# Designing a nanobody against a pyridoxamine 5'-phosphate oxidase family protein

The surface covered by the starting nanobody ran from a helix near the N-terminus of the target, a pyridoxamine 5'-phosphate oxidase family protein, across neighbouring strands and a loop. It mixed hydrophobic side chains, acidic groups and exposed backbone.

Target: MTTTPMPVLEELSAAEALRLMAGVPVGRVVFTEGALPAIRPVHFVLDDGGIVFRIVGAQRLADGLHNTVVAFQTDEYQADRGDGWTVTATGHATRITDQDEIARLARQLPLPWSDRGHMFRIEPELVTGRRLTR

Starting binder: QVQLVESGGGLVQAGGSLRLSCAASGFTFSNYAMYWYRQAPGKEREWVAAIGVLGGRARYADSVKGRFTISRDNAKNTVYLQMNSLKPEDTAVYYCNVPAAFGGLLGPSYWGQGTQVTVSA

Here is the predicted structure of the unmutated complex.
Amino acid sequence: MTTTPMPVLEELSAAEALRLMAGVPVGRVVFTEGALPAIRPVHFVLDDGGIVFRIVGAQRLADGLHNTVVAFQTDEYQADRGDGWTVTATGHATRITDQDEIARLARQLPLPWSDRGHMFRIEPELVTGRRLTR
Amino acid sequence: QVQLVESGGGLVQAGGSLRLSCAASGFTFSNYAMYWYRQAPGKEREWVAAIGVLGGRARYADSVKGRFTISRDNAKNTVYLQMNSLKPEDTAVYYCNVPAAFGGLLGPSYWGQGTQVTVSA
């Protein structure tokens, strides 16, 4: 009789969490819209420890998101191995309006449809993560 | 429980320097950004500086840019504020702060007791 080892769930250090986040291209911005939770998948990059992304939407969405507390979640799960990780960063989202910064950061965001979006930076105020291993 | 203890305040002449320290305990220090605020008599508490997780990006209020430097030592669970070229307008009680995330909403922030900085002309 063989037993499959039970999965081990462990907390990630902030350093390992940020390193894992840097290795995936898509995350989820979690925010409040009209008193309801909202989640938007976005392409992102890390720039000097900040999370930079574009979000497509009306100007009203950009105005409402600016200077608010949001969460940003990334993960990766290997279903065939039964392991993976999740990382969440919580902090204020601030719209980037400086055109030189937008141009520089846009070159780091390689998806073509994003030119119709609003560019934001989240400064992480809290970073947590969990890893599941078999 | 969370504890933040500021030290290093005092009386200094304009143009002088002070280094503030904030010793933190009761939470996983390296997971959090850390902040300095100040409150002058009769005024609202105002943000002064922030330092990101693991000593990442530092940010400053316009009134202190170029004069103040925030830093952290994760091995000592301590955040610092080096204050140079001090002006009488910098006179305030200085507080360190760690933000609290609670129940999907921002809960009460944790604050220290503060340390008095007085800059004489």
């Amino acid at each position: 009789m063989t037993t499959t080892p039970m999965p081990v769930l462990e907390e990630l250090s902030a350093a390992e969490a940020l390193r894992l986040m840097a290795g995936v291209p898509v995350g989820r911005v979690v925010f409040t819209e009209g008193a309801l939770p909202a989640i938007r998948p976005v392409h992102f990059v890390l720039d000097d420890g900040g999370i930079v992304f574009r979000i497509v939407g009306a100007q009203r969405l950009a105005d409402g998101l600016h200077n608010t507390v949001v969460a940003f979640q990334t993960d990766e799960y290997q279903a065939d191995r039964g392991d993976g990780w999740t990382v969440t960063a919580t902090g204020h989202a601030t719209r980037i309006t400086d055109q030189d910064e937008i141009a520089r950061l846009a070159r780091q965001l390689p998806l073509p449809w994003s030119d119709r979006g609003h560019m934001f930076r989240i400064e992480p105020e809290l970073v947590t993560g969990r890893r599941l291993t078999r | 429980q969370v504890q933040l203890v500021e030290s290093g305040g005092g009386l200094v002449q304009a143009g002088g320097s002070l280094r503030l320290s904030c010793a933190a305990s009761g939470f996983t220090f390296s997971n959090y950004a850390m902040y300095w605020y100040r409150q002058a008599p009769g005024k609202e508490r105002e943000w002064v500086a922030a330092i990101g997780v693991l000593g990442g990006r530092a940010r400053y209020a316009d009134s202190v840019k170029g004069r103040f430097t925030i830093s952290r030592d994760n091995a000592k669970n301590t955040v610092y504020l080096q204050m140079n070229s001090l002006k009488p307008e910098d006179t305030a009680v200085y507080y360190c702060n760690v933000p609290a995330a609670f129940g999907g909403l921002l809960g009460p922030s944790y604050w220290g007791q503060g340390t008095q900085v007085t800059v004489s002309a």

All structures and binding changes described here came from computer prediction, not experiment. Residues are numbered sequentially along each chain, without an antibody numbering scheme.

At the start, the binder's N31 and A33 in CDR1 formed backbone hydrogen bonds with target V127 and E125, while Y32 touched target L126 and Y35 hydrogen-bonded to E125. In CDR2, L54 rested on the target helix and R57 formed a salt bridge with target E123.

## Round 1: S30G/A101F/G104I

Predicted binding after S30G/A101F/G104I was better than that of the starting design. In CDR3, A101 had only grazed target L126, whereas F101 lay against V69, T90, E125 and L126. G104 had made no lasting contact, but I104 reached target F31, V69, V70 and A71. Position 30 in CDR1 still just brushed target A14.

Burying more hydrophobic surface plausibly helped, though no single replacement could take the credit. This design became the current lead.

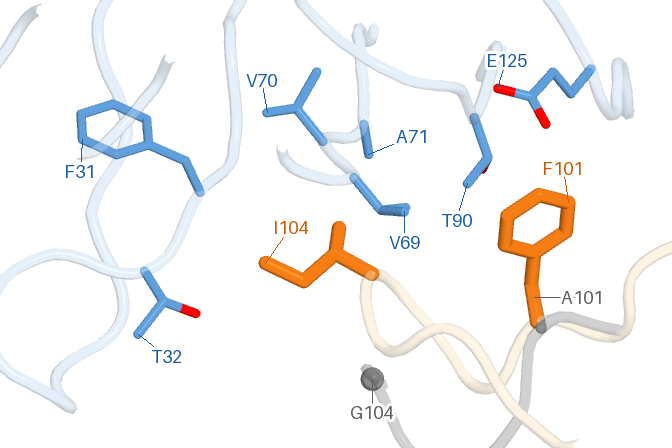
G104I and A101F near target F31, V69, V70, A71, T90 and E125, with old side chains gray, new ones orange and target residues blue. Only one of the repeated predictions is pictured each time, with dashes for its possible hydrogen bonds; the description keeps to bonds found in a majority of the models.

## Round 2: I104K

The best guess from the model was that I104K left binding unchanged. Lysine gave up isoleucine's contacts with target F31, V69, V70 and A71 and found no stable partner. That hydrophobic patch was apparently dispensable here. The lead kept I104.

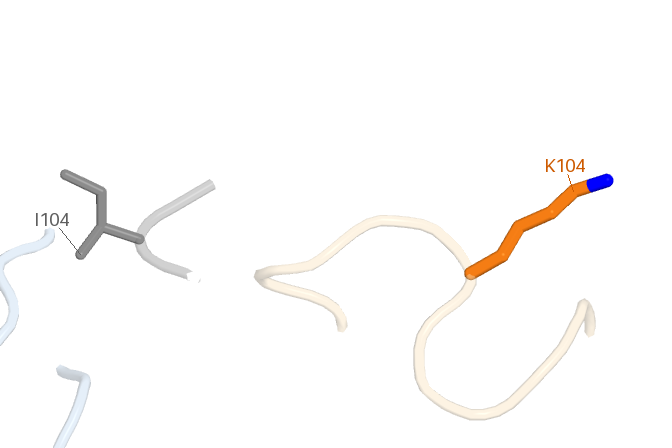
I104K, with no target residue close enough to draw.

## Round 3: V53A/L54A/G103E

With V53A/L54A/G103E present, the binder's hold was predicted to loosen sharply. V53 had touched target E125 and V127, L54 had covered A14 and A15, and G103 had skimmed T90. The variant could not be placed reliably on the target. Trimming CDR2's hydrophobic side chains or adding a charge to CDR3 could each have been responsible, and the replacements were dropped.

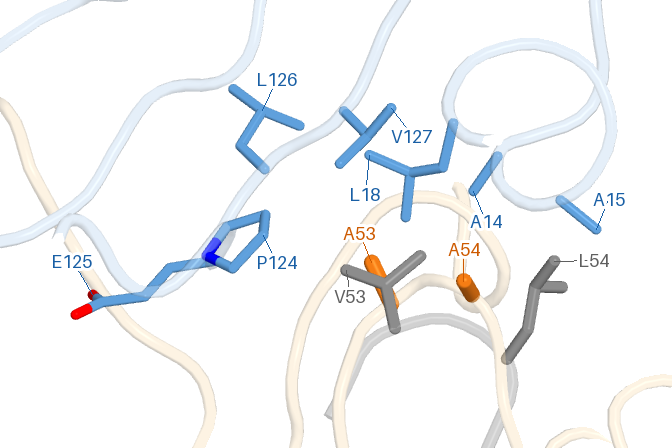
V53A and L54A, with target A14, A15, L18 and P124 through V127.

## Round 4: F101V

The binder was modified through F101V, and its computed affinity fell steeply. The phenylalanine had spanned target V69, T90, E125 and L126; with valine, no dependable binding arrangement emerged. A short, branched side chain probably could not cover the same surface, so hydrophobicity alone seemed insufficient. F101 stayed.

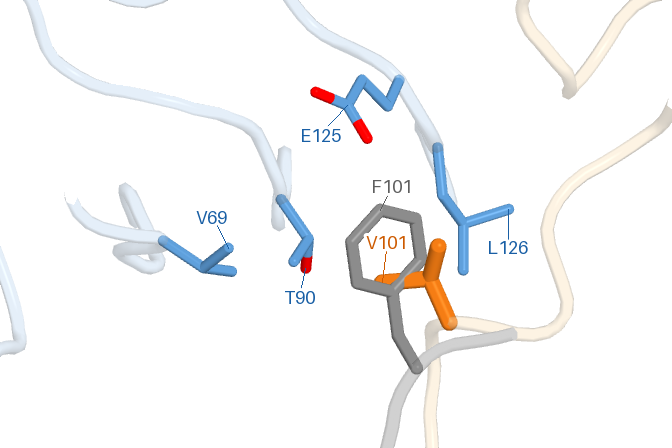
F101V, with target V69, T90, E125 and L126.

## Round 5: P99K

P99K was a predicted gain for binding. Both proline and lysine at this CDR3 position made only glancing contact with target E125, so the contacts did not explain the result. A positive charge near that glutamate, or a freer backbone, may have helped. K99 joined the lead.

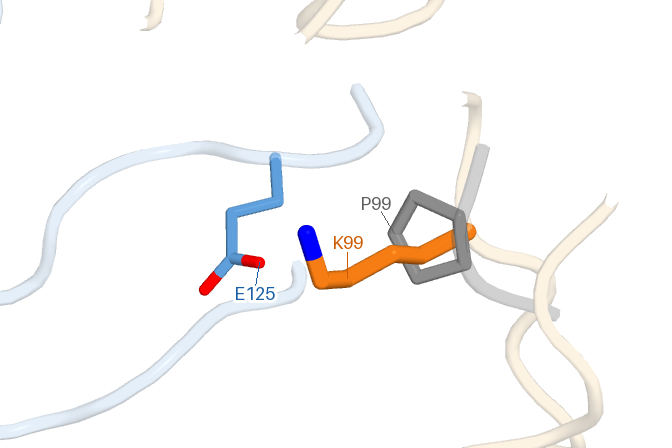
P99K, with target E125.

## Round 6: N31F/Y35L/F101W

With N31F/Y35L/F101W engineered into the binder, the target was expected to find it a much looser partner. N31 and Y35 had hydrogen-bonded to target V127 and E125, and F101 had filled the site beside L126. The new complex was too uncertain to interpret. Lost polar side chains or excess bulk were both possible causes, and the lead was kept.

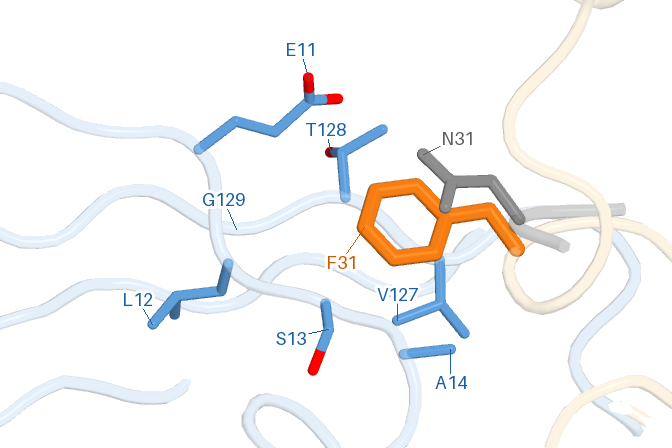
N31F, with target E11 through A14 and V127 through G129.

## Round 7: L54Y/I104F

Modelled binding after L54Y/I104F was on par with that of the current lead. Y54 covered target A14 and A15 as leucine had. F104 left target V69 but reached V30 and P37, and binder V53 picked up target L126. Both sites seemed to accommodate an aromatic ring without benefit, so neither replacement was adopted.

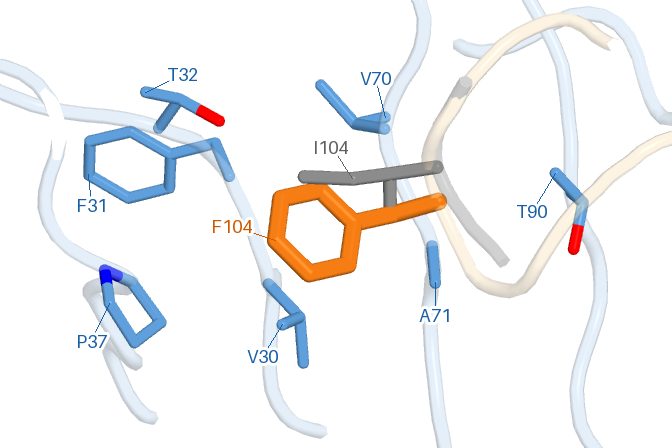
I104F, with target V30, F31, T32, P37, V70, A71 and T90.

## Round 8: G107L

The prediction was that G107L greatly weakened binding. Neither residue at this CDR3 position held any steady contact with the target, and binder K99 even gained a salt bridge to target E125. The contacts therefore offered no explanation, and the lead remained as it was.

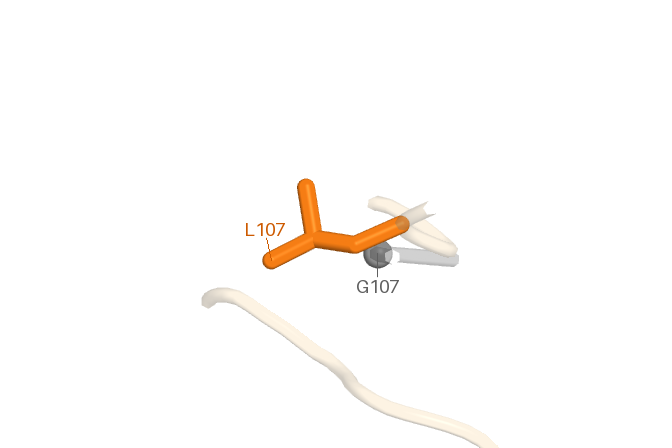
G107L, with no target residue near enough to show.

## Round 9: G30I/N31L

Once G30I/N31L was present, the binder's modelled grip slackened greatly. I30 pressed against target A14, which glycine had hardly reached. L31 preserved the backbone pairing with target V127 but lacked asparagine's additional hydrogen bond to that backbone. Losing the amide may have mattered, as may crowding at position 30. Both were discarded.

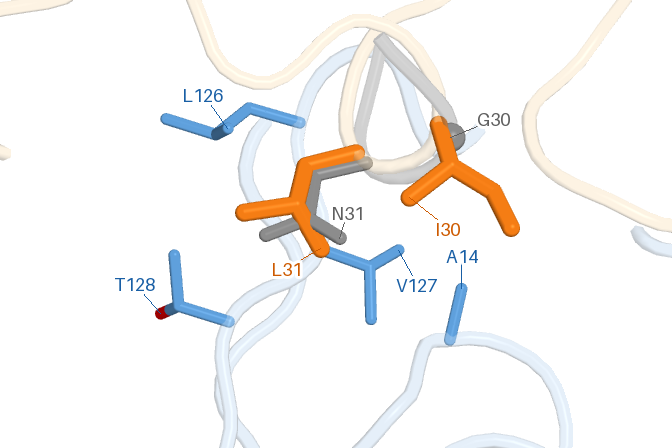
N31L and G30I, with target A14, L126, V127 and T128.

## Round 10: G52S

With G52S as the only modification, predicted affinity rose. Neither glycine nor serine engaged the target persistently. Nearby, binder L54 gained contact with target L18, while N31 lost its additional hydrogen bond to V127. Serine may have steadied CDR2 against the helix, an indirect effect. S52 was carried forward.

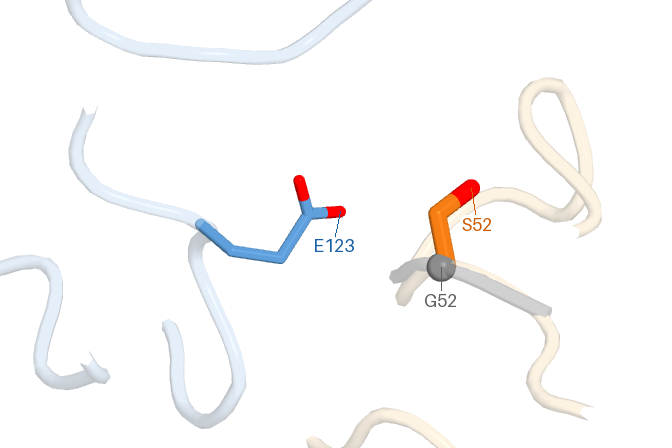
G52S, with target E123.

## Round 11: A33Y/F101R/G103H

A33Y/F101R/G103H was a large predicted loss for binding. A33 had sat against target E125, backbone to backbone, F101 had covered the surface around V69 and L126, and G103 had just reached T90. No trustworthy complex was obtained. Tyrosine might have obstructed the backbone pairing, or arginine suited the largely nonpolar site poorly, but the effects were inseparable. The lead stood.

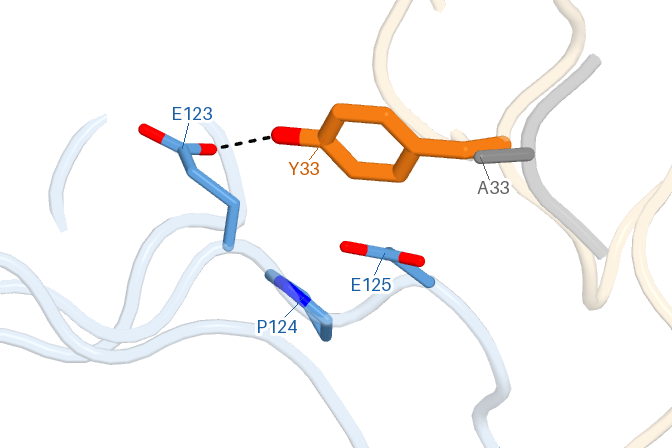
A33Y, with target E123, P124 and E125.

## Round 12: L105I

With L105I built in, the target was expected to find the binder an essentially unchanged partner. Both isomers merely brushed target V69, so their different branching probably mattered little at this edge of the interface. L105 was retained.

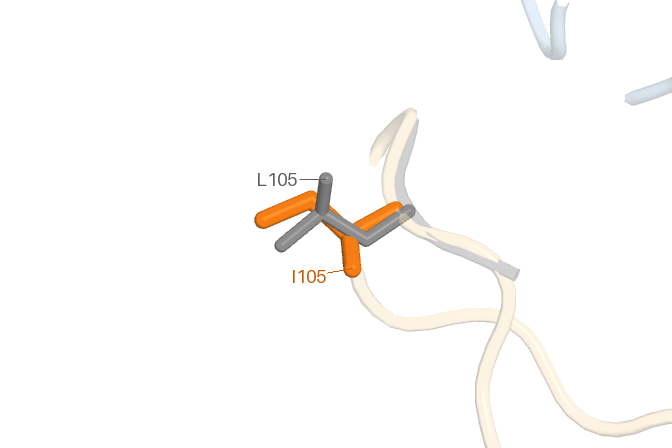
L105I, with no target residue within drawing range.

## Round 13: F102R/G107L

Computed binding after F102R/G107L was better than that of the current lead. Neither CDR3 position made sustained target contact before or after. Elsewhere, binder K99 gained a salt bridge with target E125, and I104 shifted from target V30 and T32 toward V69.

G107L alone had produced that bridge in round 8 yet fared badly, so the bridge was not a sufficient explanation. The effect of L107 seemed to depend on context, perhaps R102 or the intervening S52. Both replacements entered the lead.

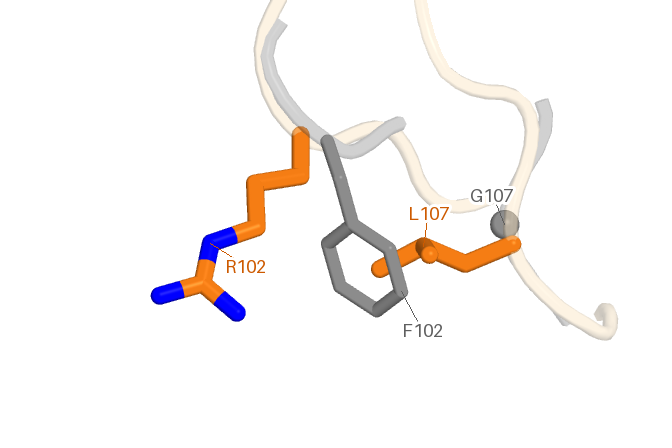
F102R and G107L, with no target residue close enough to appear.

## Round 14: N31L/F101I/I104L

The model suggested that N31L/F101I/I104L weakened binding severely. I101 kept only target T90 from phenylalanine's partners. L31 touched target A14 and retained the backbone pairing with V127 but lost the additional hydrogen bond, while L104 exchanged target V69 for V30.

Binder Y35 and K99 also lost their polar links to target E125. The shrunken contact at position 101 echoed round 4, although it was not isolated here. None was kept.

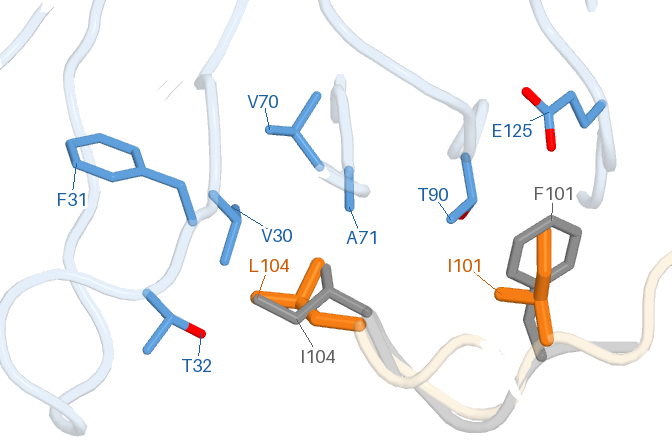
I104L and F101I, with target V30, F31, T32, V70, A71, T90 and E125.

## Round 15: L54I/G56R/R57N

With L54I/G56R/R57N present, the binder's grip was predicted to hold steady. I54 covered target A14, A15 and L18 like leucine, and position 56 remained without a regular partner. N57 traded arginine's salt bridges with target D48 and E123 for hydrogen bonds to D48, while removing a positive charge near target R121. These effects may have cancelled, and the lead was unchanged.

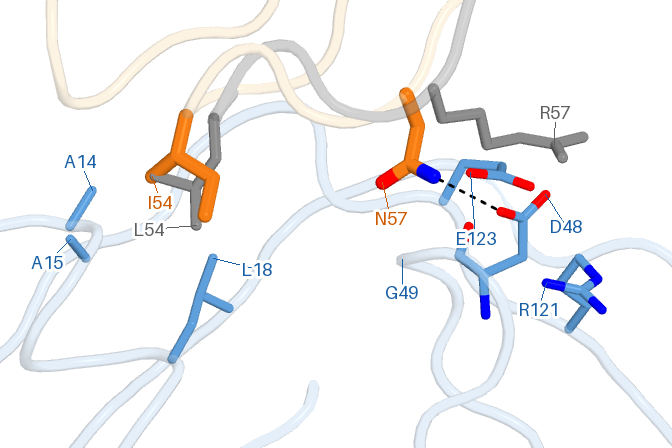
L54I and R57N, with target A14, A15, L18, D48, R121 and E123.

## What this target wants from a binder

The best design came from round 13 and carried S30G/G52S/P99K/A101F/F102R/G104I/G107L. Its predicted binding was far better than the starting design's, with a confidently modelled interface.

Final binder: QVQLVESGGGLVQAGGSLRLSCAASGFTFGNYAMYWYRQAPGKEREWVAAISVLGGRARYADSVKGRFTISRDNAKNTVYLQMNSLKPEDTAVYYCNVKAFRGILLLPSYWGQGTQVTVSA

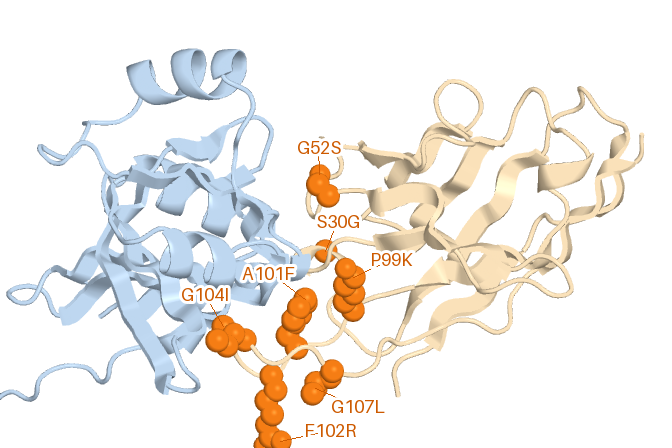
The final complex, with the target pale blue, the binder pale orange and side chains differing from the start as orange spheres.

The predictions favored phenylalanine at binder position 101, spanning target V69, T90, E125 and L126. They also favored keeping CDR1 paired with the target backbone through N31 and a small A33, with Y35 and a positive K99 meeting target E125. In CDR2, the better designs kept V53 against target V127 and a sizeable hydrophobic residue at 54 on the helix, while serine at 52 seemed to help indirectly.

Binder positions 57, 104 and 105 appeared more tolerant. The predictions argued against shrinking F101 and, less directly, against making N31 hydrophobic or trimming V53 and L54. They supported L107 only in the design that also carried R102 and S52.